The target is a DUF1048 domain-containing protein from Amylolactobacillus, or possibly one domain of it. The site is a mostly helical surface mixing hydrophobic, polar and acidic side chains, faced by the second helix of a 72-residue minibinder.

Target sequence: MENILKKLVGDKKEYSEYKARLAKLPHDYAVAYAAIERYIYNFAAGDGIMTVIYDGLGIFEQAAADNVPLKDVVGEDSVEFATELVNNYPEQMWIVKQQNKLRRTIKELE

Starting binder: SKKGRPLTKEEKEEIKEKEKEIKQTEKEIKELKEEIANLPPSDTEEAAAKRRKIWLKQFRVEYLKRLIKEIQ

Backbone model:
């Protein structure tokens, strides 16, 4: 995962700021989100995954500020939550970009 | 436009579609908030599930606004 991080993270300063924000979460929230981040890298098939990861931290920051229990943030299935988070940003997904390219190419032949 | 040229037809349509999604998503957020307000206090799992949907939709709206800004 560390080699993938170096390839996906273009701005080292932005990533360092993200890690500092992550560390400021209450302990259990920080551990949970770091695990979600690591899991999400397995979806990484394009250059937009960092947008997903950075925005997802905002959800955890908001939930922690509102005193929402961690189990209520991630729900019964943390994999389902992570999947929903990734799917919230389809424009950043390389596969969605390829799907749209295919659709556009075929439509232009009509 | 910040590109120094008029927006293309495709760019104008992309903005319009994203604005439509923002409007629909904001409506859905409003409906979810009302649903939570009408839940029995004991129904904490359902309230939490709806709250998660609200957060995702709020971030989707803000992300769509960023995408529109990038087109313009």

Every structure and binding outcome here is a computed prediction, not a measurement. Each variant modifies the running best, initially the starting binder. Mutated positions are the binder's, and the residues they contact are the target's.

## Variant 1

Q: Binder L56 packs against target L85 and N88. Is L to V at position 56 likely to strengthen binding?

A: No, it probably weakens it greatly. No reliable bound arrangement emerges. Valine may be too short to reach the surface leucine covers.

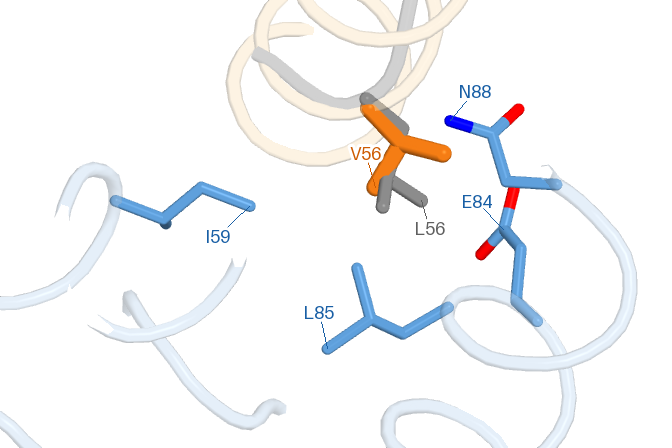
L to V at position 56 near I59, E84, L85 and N88, with the old side chain gray, the new orange and target residues blue. These views use one predicted model apiece and draw its polar contacts as dashes; only those that persist from model to model count as bonds in the text.

## Variant 2

Q: Binder F59 lies against target D55, G58 and I59. Where does F to D at position 59 stand relative to the running best?

A: Ahead in predicted binding, and it is carried forward. Aspartate still touches I59 and now hydrogen-bonds to N88 and Y89, while binder R52 and L56 gain contact with F81. Polar partners that phenylalanine could not satisfy likely explain the gain.

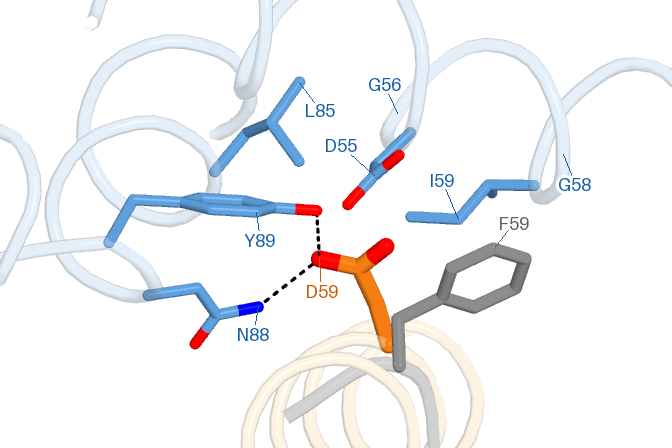
F to D at position 59, with target D55, I59, N88 and Y89.

## Variant 3

Q: Binder W55 covers target I59, A63, V68 and V73; Y63 touches T51, Y89, E91 and Q92. Do W to Y at position 55 and Y to H at position 63 reduce binding?

A: No, predicted binding increases, and both are kept. Tyrosine keeps most of the hydrophobic contacts and hydrogen-bonds to target D66; histidine rests on Y89 and Q92. The new bond may help, but neither mutation is tested alone.

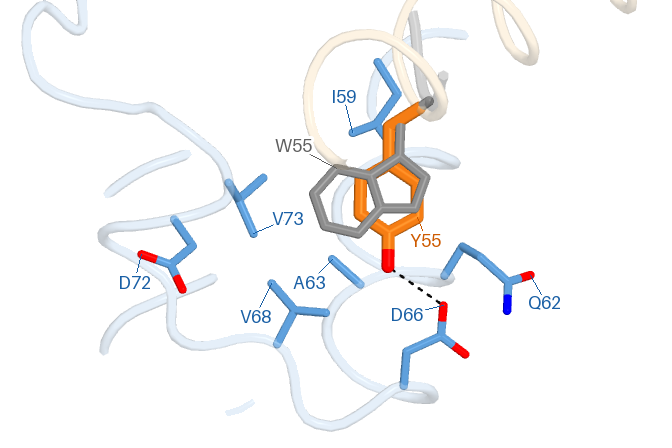
W to Y at position 55, with target I59, Q62, D66 and V68.

## Variant 4

Q: Binder D59 bonds to target N88 and Y89; H63 touches Y89 and Q92. Imagine D to L at position 59 with H to L at position 63. How would affinity compare?

A: Predicted affinity is much lower. L59 touches D55 and I59, and L63 only Y89. Leucine side chains cannot hydrogen-bond, a plausible cost against these polar partners.

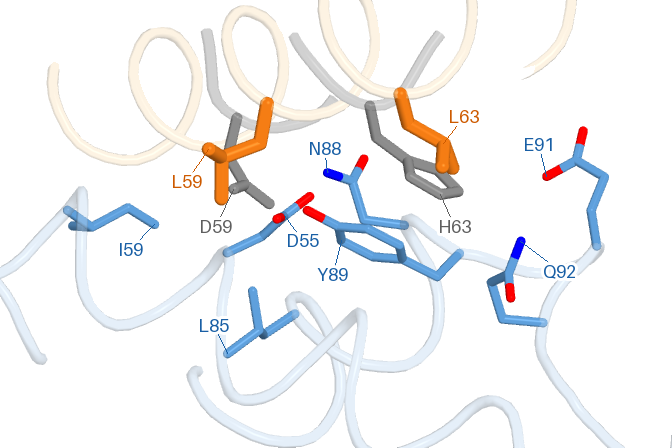
D to L at position 59 and H to L at position 63, with target I59, N88, Y89 and Q92.

## Variant 5

Q: Binder E10 has no steady contact; L56 meets target I59, F81, E84 and L85. Judge E to Q at position 10 with L to Y at position 56: does binding drop?

A: Yes, it is predicted to drop sharply. Q10 grazes R104, and Y56 loses I59 and L85. Tyrosine may fit this patch poorly, though the mutations are not separated.

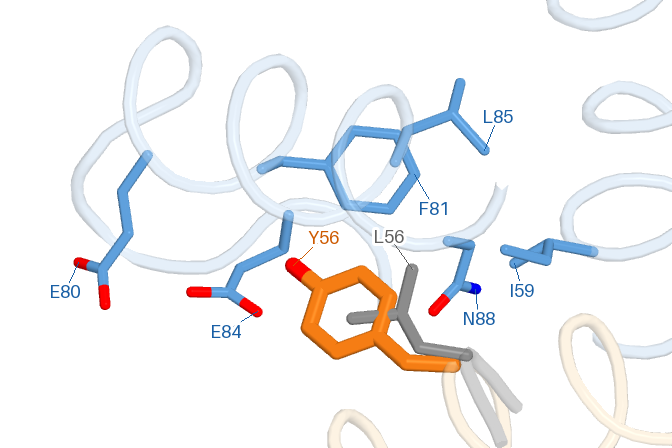
L to Y at position 56, with target I59, F81, E84 and L85.

## Variant 6

Q: Binder A48 rests on target D72; L64 just brushes E91. Do A to G at position 48 and L to W at position 64 make the binder stick better?

A: No, modelled binding is far worse. G48 nearly loses D72, W64 finds no steady partner, and binder R60 loses its salt bridge to E91. Glycine may also loosen the helix.

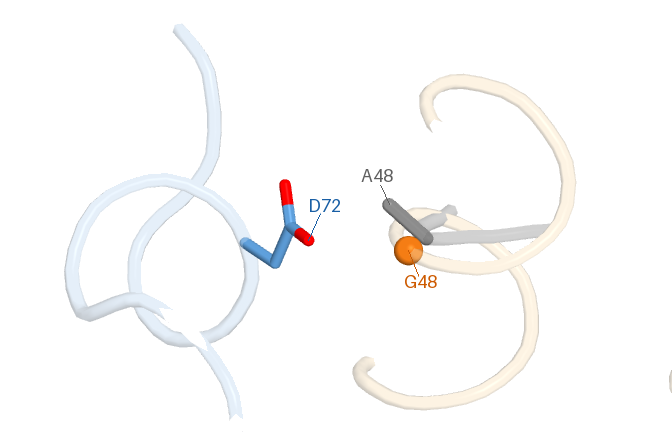
A to G at position 48, with target D72.

## Variant 7

Q: Binder A48 touches target D72, and L56 the patch around L85. Are A to E at position 48 and L to V at position 56 likely to strengthen binding?

A: No, they probably weaken it greatly. E48 brings like charge beside D72, and V56 packs only against F81. Repulsion and lost packing could both contribute.

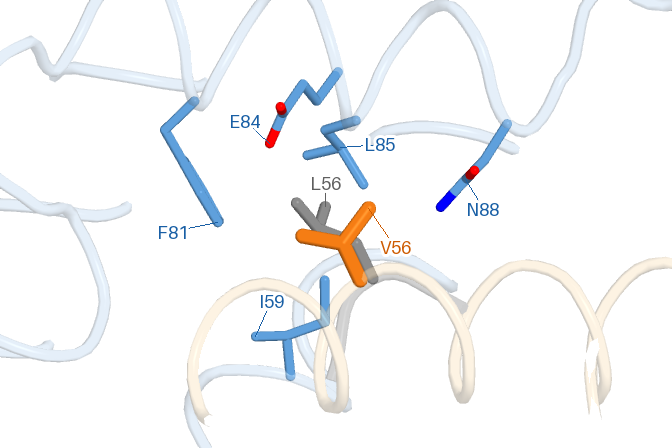
L to V at position 56, with target F81, E84 and L85.

## Variant 8

Q: Binder E10 lacks a partner; R60 touches target P90, bonds to N88's backbone and salt-bridges E91. Where does E to Q at position 10 with R to E at position 60 stand?

A: Far behind the running best in predicted binding, with no dependable placement on the target. Reversing the charge beside E91 is the likelier cause.

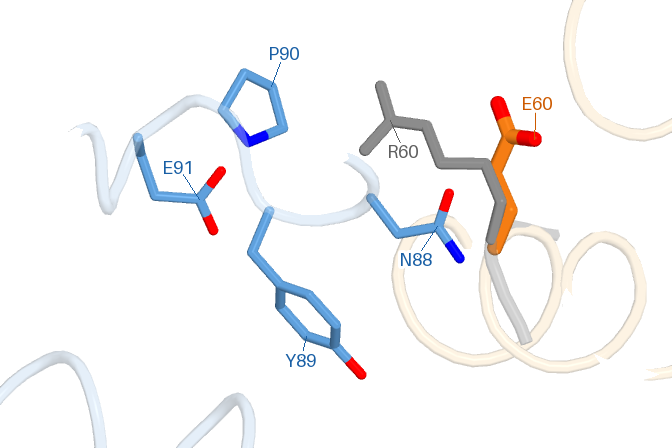
R to E at position 60, with target N88, P90 and E91.

## Variant 9

Q: Binder K18 has no steady contact; R60 engages target N88, P90 and E91. Do K to R at position 18 and R to Y at position 60 reduce binding?

A: Yes, the predicted reduction is large. R18 stays unengaged, and Y60 merely touches N88. Binder H63 picks up E91, apparently without making up for arginine's lost bonds.

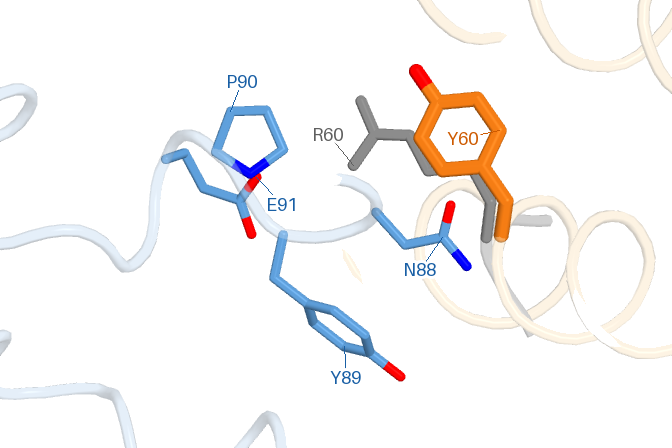
R to Y at position 60, with target N88, P90 and E91.

## Variant 10

Q: Binder L7 sits in a loop without steady target contact. Imagine only L to P at position 7. How would affinity compare?

A: Predicted affinity is roughly unchanged, so the running best stays. Proline also makes no steady contact, and a loop probably tolerates its rigid backbone.

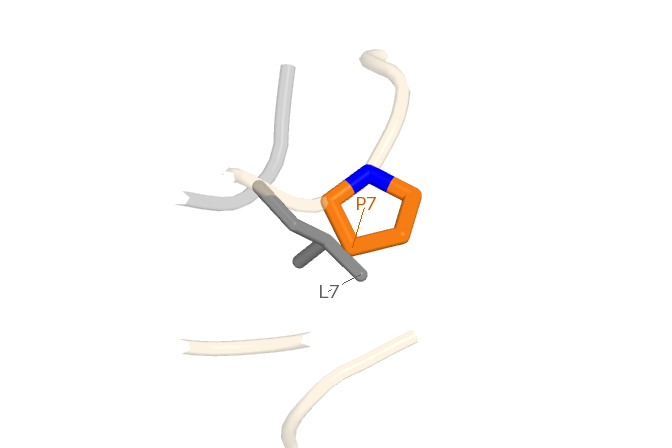
L to P at position 7, with no target residue close enough to draw.

## Variant 11

Q: Binder E45 lies near target E76, a like charge; D59 bonds to N88 and Y89. Judge E to D at position 45 with D to H at position 59: does binding drop?

A: Yes, steeply in the prediction. D45 remains near E76, while H59 bonds to the backbone of target D55 instead. That bond seems a poor substitute for aspartate's pair.

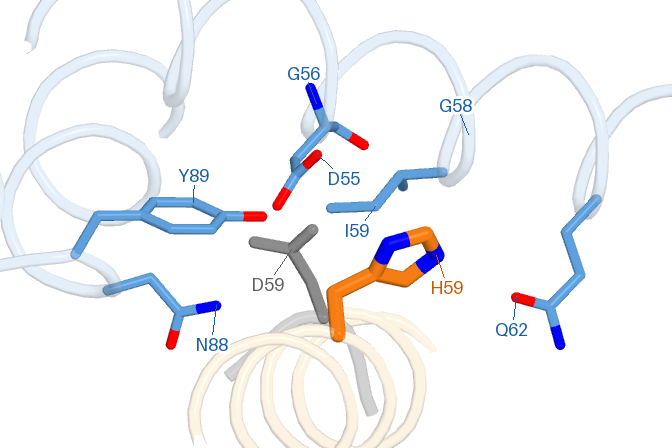
D to H at position 59, with target D55, I59, N88 and Y89.

## Variant 12

Q: Binder D59 bonds to target N88 and Y89; R66 salt-bridges D55. Do D to E at position 59 and R to Y at position 66 improve binding?

A: No, computed binding is much worse. E59 touches only I59, and Y66 has no steady partner. Either loss of polar contacts could be responsible.

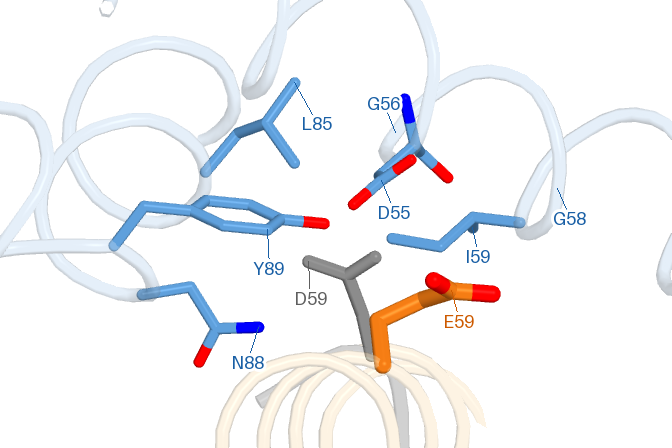
D to E at position 59, with target I59, N88 and Y89.

## Variant 13

Q: Binder E10 and E62 have no steady target contacts. Are E to V at position 10 and E to N at position 62 likely to strengthen binding?

A: Yes, likely, and this becomes the running best. Neither new residue engages the target, so contacts do not explain it. Shedding two negative charges might suit this acidic site.

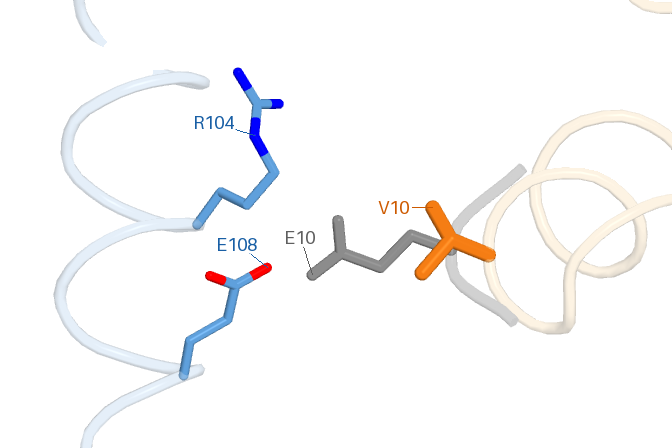
E to V at position 10, with target R104 and E108.

## Variant 14

Q: Binder R60 engages target N88, P90 and E91; H63 touches Y89 and Q92. Where does R to Q at position 60 with H to F at position 63 stand?

A: Far behind the running best in predicted binding. F63 adds T51, but Q60 only touches N88, and binder L67 loses E91. Arginine's missing bonds are again a plausible cause.

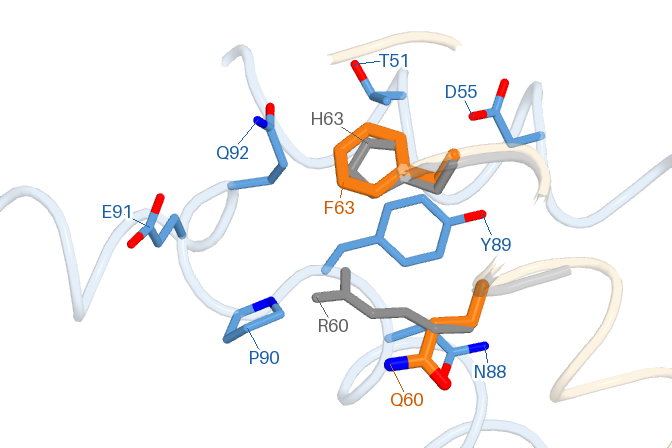
R to Q at position 60 and H to F at position 63, with target T51, N88, Y89 and E91.

## Variant 15

Q: Binder E45 sits near target E76; D59 bonds to N88 and Y89. Do E to A at position 45 and D to A at position 59 reduce binding?

A: Yes, predicted binding falls. A45 removes the like-charge pairing, but A59 keeps only I59. The lost hydrogen bonds probably outweigh any relief.

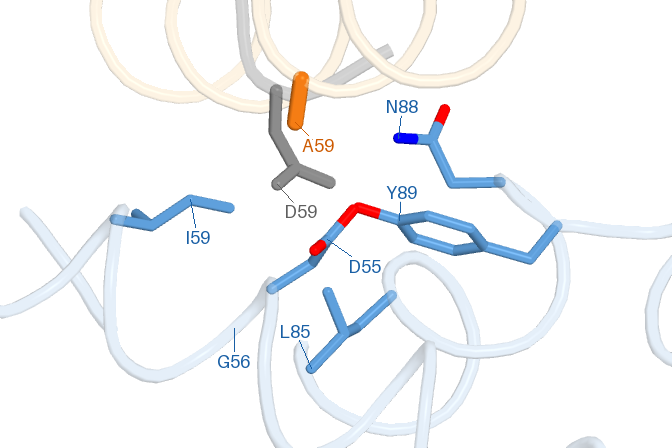
D to A at position 59, with target I59, N88 and Y89.

## Variant 16

Q: Binder L56 packs against target F81, E84 and L85. Imagine only L to F at position 56. How would affinity compare?

A: Predicted affinity is lower. Phenylalanine keeps those contacts and adds I59, but binder R52 rearranges, trading its D72 bond and some packing for bonds to V73, V74 and E84. The ring may crowd its neighbor.

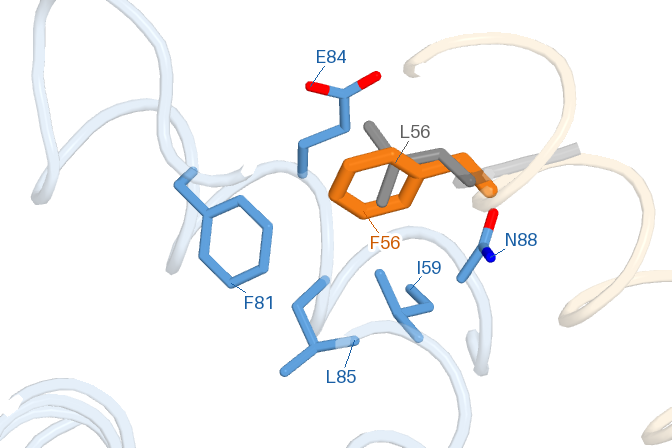
L to F at position 56, with target I59, F81, E84 and L85.

## Variant 17

Q: Binder Y55 covers target I59, Q62, A63 and V68 and bonds to D66; L67 touches E91. Judge Y to I at position 55 with L to N at position 67: does binding drop?

A: Yes, a large drop is predicted. I55 retains only I59, and N67 has no steady contact. Isoleucine probably lacks the ring's reach, though both mutations may contribute.

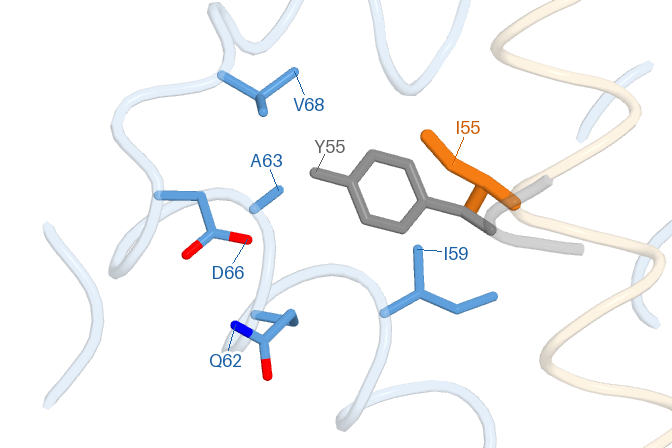
Y to I at position 55, with target I59, Q62, D66 and V68.

## Variant 18

Q: Binder L67 packs against target E91. Does L to K at position 67 make the binder stick better?

A: No, modelled binding worsens. Lysine only skims E91 and Q92, and binder R60 loses its salt bridge. Leucine may help hold E91 in place for that pairing.

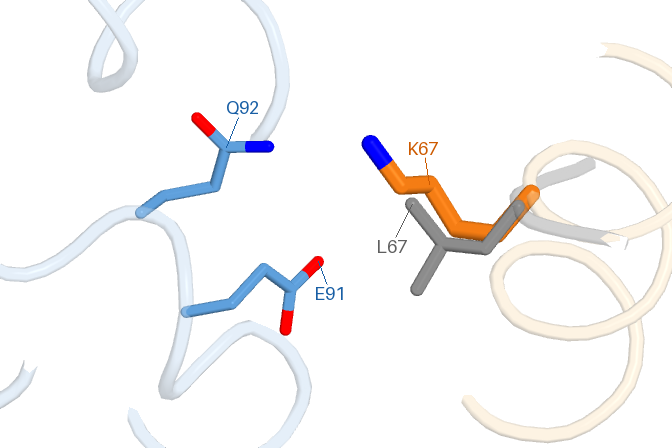
L to K at position 67, with target E91 and Q92.

## Variant 19

Q: Binder D59 touches target I59 and bonds to N88 and Y89. Is D to E at position 59, alone, likely to strengthen binding?

A: No, it probably weakens it greatly. Glutamate keeps the charge but loses both hydrogen bonds, suggesting that side-chain length is critical here.

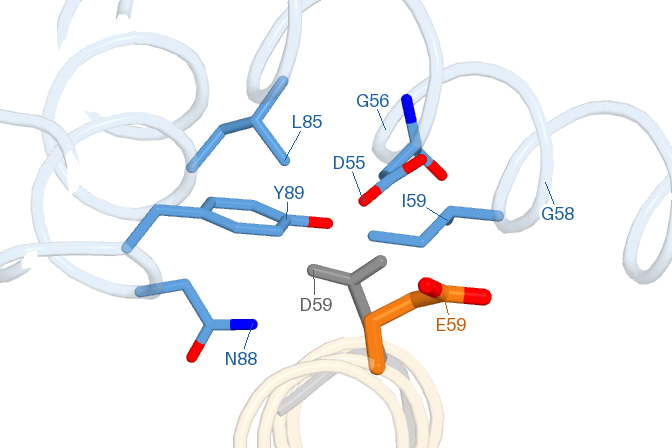
D to E at position 59, with target I59, N88 and Y89.

## What the target wants

The overall best is variant 13, which also carries the mutations of variants 2 and 3. It is predicted to bind far better than the start, with a confidently modelled interface.

Final binder: SKKGRPLTKVEKEEIKEKEKEIKQTEKEIKELKEEIANLPPSDTEEAAAKRRKIYLKQDRVNHLKRLIKEIQ

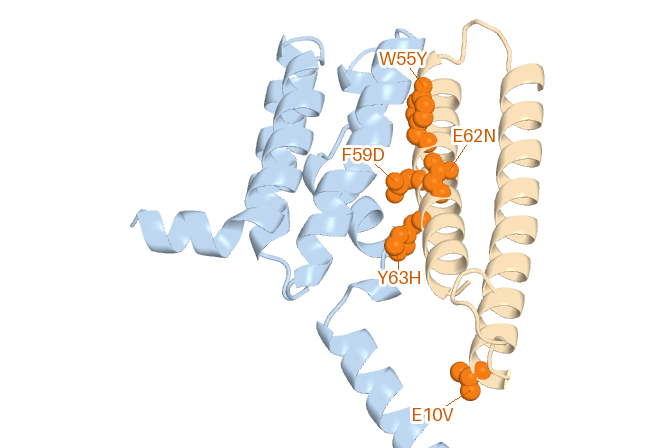
The final complex, with the target pale blue, the binder pale orange and side chains differing from the start as orange spheres.

The predictions favor aspartate at binder position 59, short and polar, for bonding to target N88 and Y89. They favor leucine at 56 against F81 and L85, over both smaller and aromatic replacements. Paired mutations support tyrosine at 55, covering the V68 patch and reaching target D66, and arginine at 60 for N88 and E91.

Around this core, the best design keeps binder A48 on D72, R52 along D72 to G75, H63 on Y89 and Q92, R66 paired with target D55, and L67 on E91. The predictions argue against lengthening binder D59, disturbing the salt bridge from R60, or adding negative charge beside target D72 or E91.